Interviewer: What is the target, and where does the binder sit?

Designer: It is the signal recognition particle 19 kDa protein from Aeropyrum. An 86-residue helical minibinder sits against a site made mostly of loops, rich in arginine and tryptophan. All structures and binding outcomes here come from computation rather than measurement.

Interviewer: The target sequence is MVFLREKEGPSGGSGRRIILWPAYFDSTLPRRLGRRVPRDMGVPSPKPEDVAEAARRAGFEAVVEESSYPRLWWRVRRRIVVLAPEDVSKTDIIKAVATELRKIAAARRKRS

The starting binder is SRSVREILKEIMQILENKFKKNEKAFYEIVDDVWDKVKGGGGEPDEEEPLTEEEFEMYIRYLKEKLKKNYPEAYEVVKDLFEEFES

In silico complex, binder last:
């Protein structure tokens, strides 16, 4: 956890730090408020912890950290820091995370 | 006494619940008020947090939007707007 917190400079092993906001994947949000996937590839009101788990299932190191999302400042107060290889685009990371996040959401519905 | 941010946070939580069966309307309110405070444009994930002055603008624009277009929702949170103004 601590070693993945933002440090001064870009250090932290090979790769780069990518910020993912839960809003990127939120099927309830219009794109103007920050959704970055089609609604049918998102989930409603995703929890930050589930986004982090989705990133881990996609093969990335991921941690949750405190930060307020400006447009949804009262509700979205956590974000995910993903450590990713330099040759993997943020767009591809978002797609991979969305795929895993939907599996996590589907599994929760079956248990409820 | 509570800060403008604390009062506004409670307002937004109540409104979010009030609009749970019409999330499109709620997010149109959020989008409209945000644009009035920030002047439009910008990328959502690259924008700066609201300052204290901007929270005061936000609560004022939100009140006007609710009174004009969503009077039933305004009535639900009216006492909180009065707390801010006292």
């Amino acid at each position: 956890m601590v070693f993945l917190r933002e440090k001064e400079g870009p250090s932290g092993g090979s790769g780069r730090r990518i910020i993912l906001w839960p809003a990127y994947f939120d099927s309830t949000l219009p794109r103007r408020l920050g959704r970055r996937v089609p609604r049918d590839m998102g989930v409603p009101s995703p929890k930050p912890e589930d986004v982090a788990e989705a990133a881990r299932r996609a093969g990335f190191e991921a941690v949750v950290e405190e930060s307020s999302y400006p447009r949804l400042w009262w509700r979205v107060r956590r974000r995910i820091v993903v450590l990713a290889p330099e040759d993997v685009s943020k767009t591809d990371i978002i797609k991979a995370v969305a795929t895993e996040l939907r599996k996590i959401a589907a599994a929760r519905r079956k248990r409820s | 006494s509570r800060s403008v941010r604390e009062i506004l946070k409670e307002i937004m939580q109540i409104l979010e619940n009030k609009f749970k069966k019409n999330e499109k309307a709620f997010y149109e309110i959020v989008d409209d008020v945000w644009d009035k405070v920030k002047g439009g444009g910008g990328e959502p994930d690259e924008e700066e947090p609201l300052t204290e002055e901007e929270f005061e603008m936000y609560i004022r624009y939100l009140k006007e939007k609710l009174k004009k277009n969503y009077p039933e929702a305004y009535e639900v949170v009216k006492d909180l707007f009065e707390e801010f103004e006292s």

Each candidate makes replacements in the best design so far. How does Q13Y+F26E+E47R fare?

Designer: It is predicted to bind more weakly. Binder position 26 trades contact with target W74 for a salt bridge to target R75, while reversing the charge at 47 breaks a bridge to target R71. Position 13 stays peripheral. Either loss could be responsible.

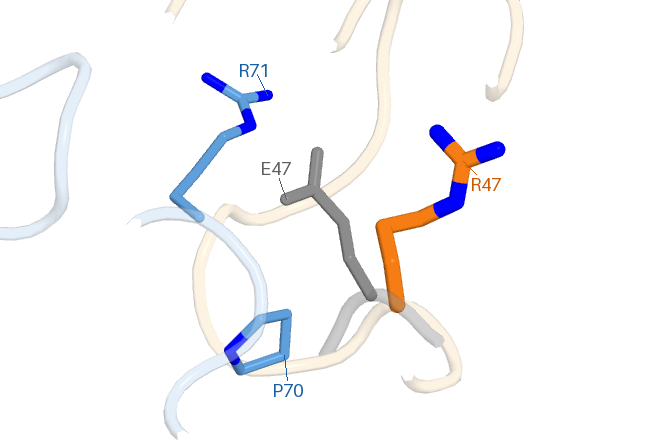
E47R near target P70 and R71, with the old side chain gray, the new one orange and target residues blue. In every panel, a dashed line is a polar contact in that particular model; the text counts only contacts that most of the models share.

Interviewer: What about L8F+L50M?

Designer: The calculation disfavors it. Both binder positions, in helix 1 and a loop, still lie against target W73, so the contacts alone don't explain why.

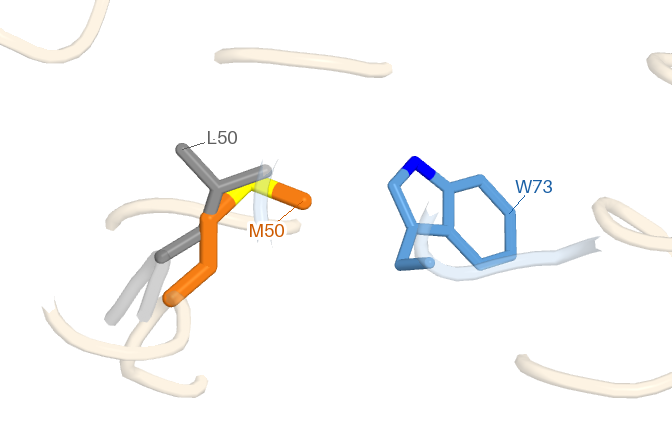
L50M beside target W73.

Interviewer: And D31S+E47Q+P49E?

Designer: That is predicted to bind more tightly and is carried forward. In binder helix 2, S31 gives up salt bridges to target R32 and R71 but gains a backbone hydrogen bond with R32, which also pairs with binder D32. Binder Q47 loses its bridge to target R71, and binder E49 only skims the surface. Rearranging the acids may help, but no single replacement can take the credit.

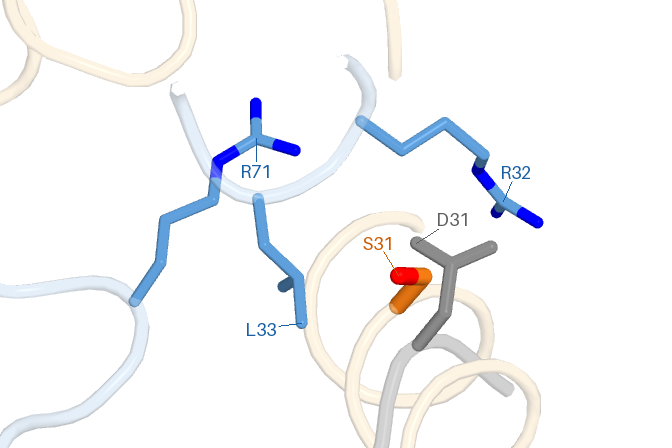
D31S with target R32, L33 and R71.

Interviewer: From there, what does E49Q do?

Designer: It is predicted to be neutral, so E49 stays. The loop glutamine hydrogen-bonds to the backbone of target S68, but binder S31 loses its bond to target R32, perhaps cancelling the gain.

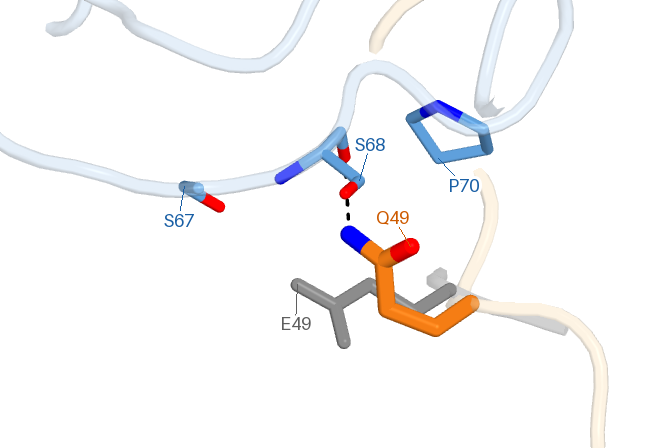
E49Q near target S67, S68 and P70.

Interviewer: How about W34R?

Designer: Predicted binding is about the same, and it isn't adopted. The helix 2 tryptophan rests on target P70 and R71; arginine keeps the R71 contact despite their like charges. A new hydrogen bond from binder E49 to target S68 may compensate.

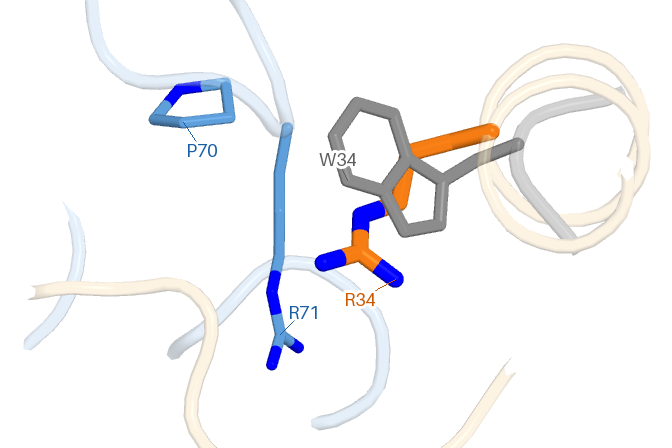
W34R beside target P70 and R71.

Interviewer: What happens with F26L?

Designer: It is predicted to destabilize the complex. Binder F26 reaches from helix 2 to target W74, whereas leucine makes no lasting target contact, and binder Y27 no longer leans on target R75. A hydrophobic side chain seems insufficient without the ring's reach.

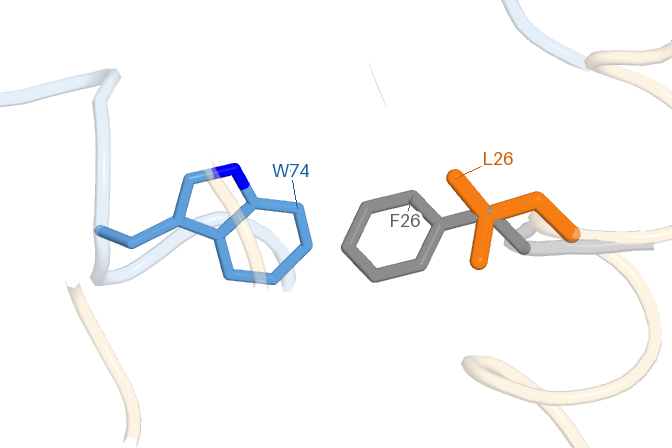
F26L near target W74.

Interviewer: And K9W+V30Y?

Designer: The pair is predicted to be deleterious. Binder W9 adds target W74 to its contact with W73, and binder Y30 extends beyond target W74 to L33 and L72. But hydrogen bonds from binder E16 to target W74 and from binder Y27 to target R75 disappear. The larger rings may displace useful neighbors.

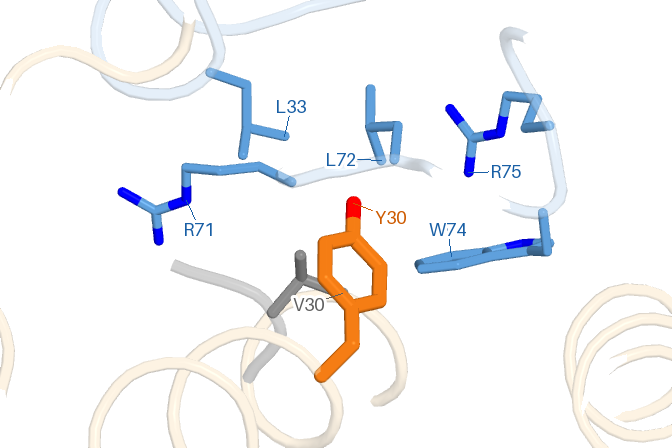
V30Y among target L33, R71, L72, W74 and R75.

Interviewer: What does D35Y+E49D give?

Designer: Little predicted change, so neither is kept. Binder position 35 exchanges its salt bridge with target R32 for close contact with that arginine and a hydrogen bond to target R71, possibly an even trade. Binder D49 only brushes target S68.

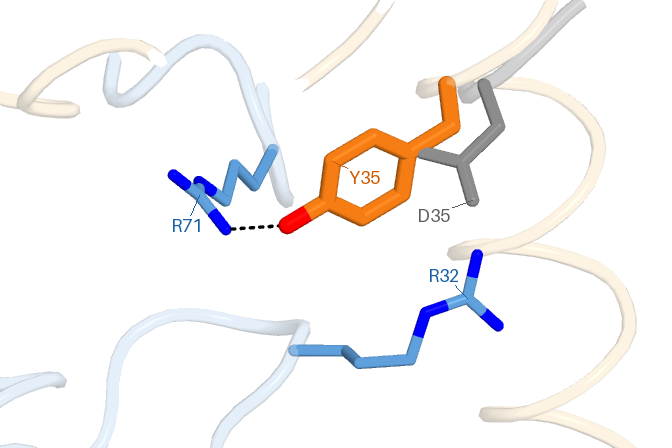
D35Y with target R32 and R71.

Interviewer: How does L8E+E49Q+L50Q compare?

Designer: It is predicted to bind more weakly. Binder positions 8 and 50 still touch target W73, but with polar groups, and binder K9 loses contact with that ring. Since E49Q alone is predicted to be neutral, the loss of the nonpolar leucines is the likelier cause.

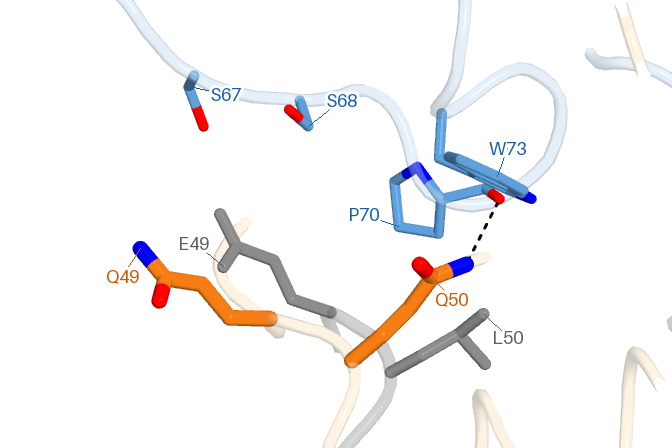
L50Q and E49Q near target S67, S68, P70 and W73.

Interviewer: What about M12H+E48P?

Designer: This candidate is disfavored by the calculation. In binder helix 1, histidine meets target W73 and W74 as methionine does, though binder K9 slips off W73. Binder position 48 remains marginal. Histidine's polarity or proline's constraint on the loop could be the cost.

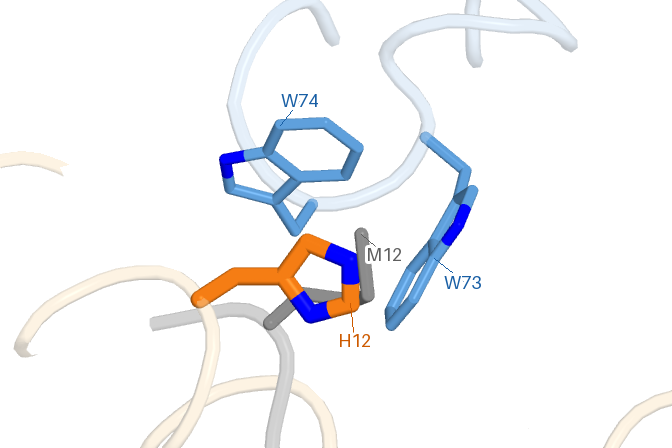
M12H beside target W73 and W74.

Interviewer: And E16W+V30I+D32Y?

Designer: It is predicted to bind far more weakly. Binder W16 lies against target R75 but lacks glutamate's salt bridge to it and hydrogen bond to target W74. Binder Y32 forfeits the bridge to target R32, and binder Y27 and S31 lose hydrogen bonds too. Binder I30 adds contact with target L33, but the polar losses probably dominate.

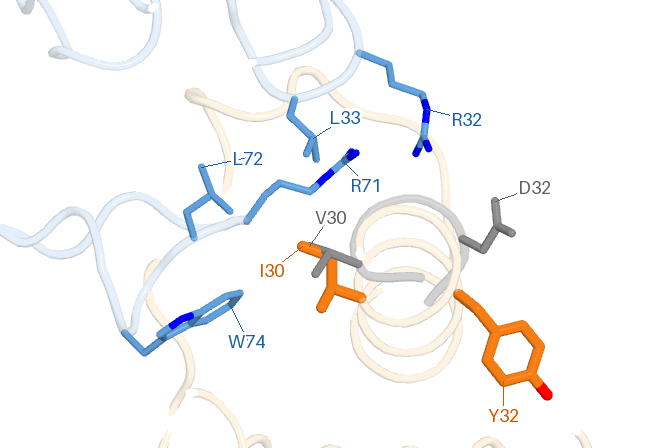
V30I and D32Y with target R32, L33, R71, L72 and W74.

Interviewer: What is the effect of Y27W?

Designer: It is predicted to be neutral, and Y27 remains. The larger ring on helix 2 keeps its contacts with target L29, P30 and L33 and reaches target L72 and W74. Its hydrogen bond shifts from target R75 to the backbone of target T28. Wider contact brings no evident advantage.

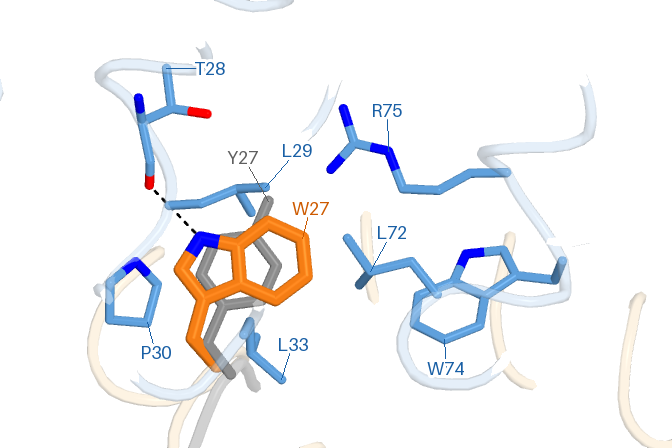
Y27W among target T28, L29, P30, L33, L72, W74 and R75.

Interviewer: How about Y58E?

Designer: It is predicted to stabilize the complex and joins the best design so far. Tyrosine in binder helix 4 only grazes target W73 and W74, whereas glutamate hydrogen-bonds to W73, plausibly through the ring's NH. Binder R5 also settles against that tryptophan as binder M12 leaves it. The new bond is a likely source of the gain.

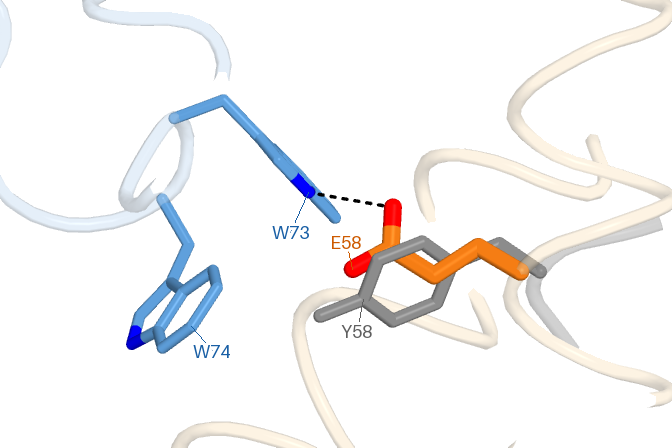
Y58E near target W73 and W74.

Interviewer: What does R5K do?

Designer: The calculation has no real preference, so R5 stays. Either long, positive side chain in helix 1 can rest on target W73.

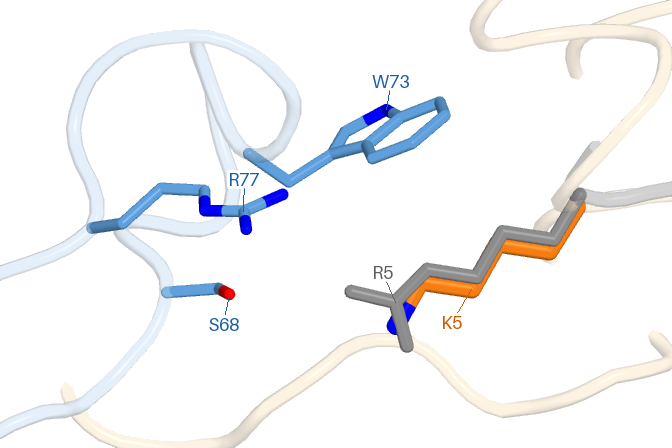
R5K with target S68, W73 and R77.

Interviewer: And L8M?

Designer: Weaker binding is predicted. Methionine still touches target W73, but binder L50 loses its contact with that ring. Leucine's branched shape may organize this cluster, which would fit the candidates containing L8F and L8E as well.

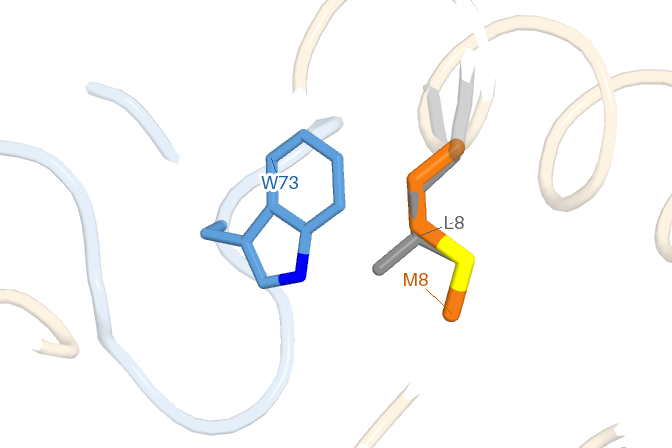
L8M beside target W73.

Interviewer: What happens with K9N?

Designer: It is predicted to be neutral and isn't kept. Asparagine preserves contact with target W73 and removes a positive charge near target R77, suggesting that this repulsion costs little.

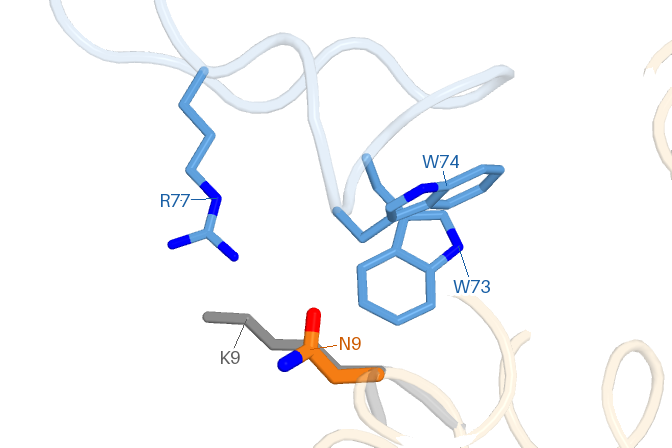
K9N near target W73, W74 and R77.

Interviewer: How does W34Y+P44A fare?

Designer: The calculation favors it, and both are carried forward. Binder Y34 keeps tryptophan's contacts with target P70 and R71, while binder A44 lets go of R71. Nearby in helix 3, binder E43 gains a salt bridge to target K90, and binder Q47 a backbone hydrogen bond to target R79. Removing proline may let that helix resettle, though the two replacements can't be separated.

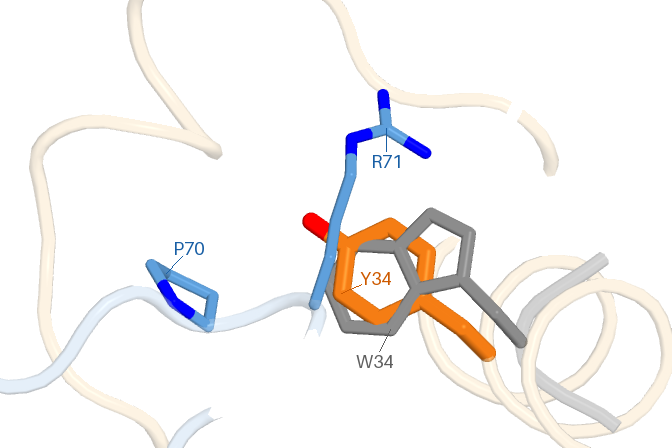
W34Y beside target P70 and R71.

Interviewer: And R5E+D45E?

Designer: Predicted binding hardly changes, so neither is adopted. Binder position 5 stays on target W73 and swaps a hydrogen bond to target S68 for a salt bridge with target R77. Either acid at binder position 45 scarcely reaches target P70.

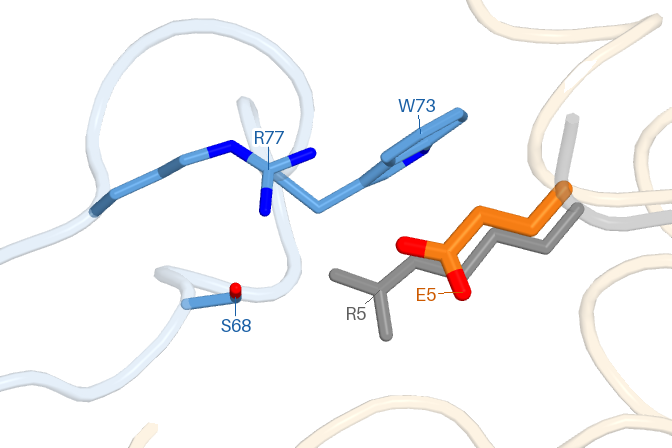
R5E with target S68, W73 and R77.

Interviewer: Which design comes out best overall?

Designer: The one carrying D31S+W34Y+P44A+E47Q+P49E+Y58E. It is predicted to bind far more tightly than the start, and its interface is modelled with confidence.

Its sequence is SRSVREILKEIMQILENKFKKNEKAFYEIVSDVYDKVKGGGGEADEQEELTEEEFEMEIRYLKEKLKKNYPEAYEVVKDLFEEFES

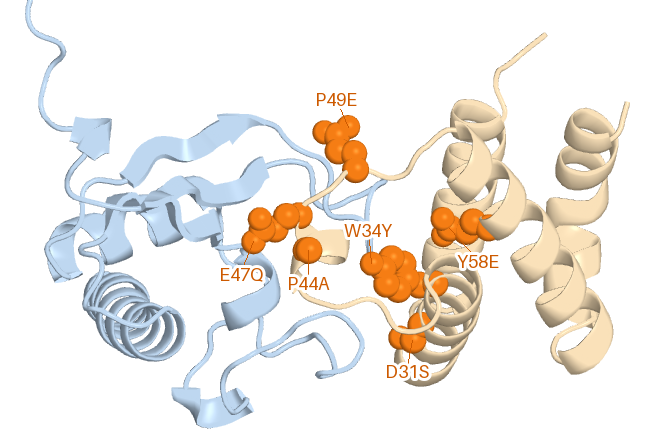
The whole final complex, with the target pale blue, the binder pale orange and side chains that differ from the start as orange spheres.

Interviewer: So what does this target want from a binder?

Designer: The predictions favor a fitted, mostly nonpolar surround for target W73 and W74. Binder L8, L50 and F55 meet the first, and binder M12, F26 and V30 the second. Binder E58 and E16 supply hydrogen bonds to those tryptophans, with E16 also pairing with target R75. Tyrosine or tryptophan at binder position 27 covers target L29, P30 and L33.

Around that core, the favored design sets acids against positive charges: binder D32 and D35 at target R32, binder E43 at target R36 and K90, and binder E46 at target R36 and R71. Binder positions 5, 9, 34, 35 and 49 tolerate some variety.

The calculations argue against replacing binder L8 or removing the ring of binder F26. Judging from combined replacements, they also disfavor making the nonpolar core polar, or adding bulky rings at the expense of hydrogen bonds and salt bridges around target W74 and R75.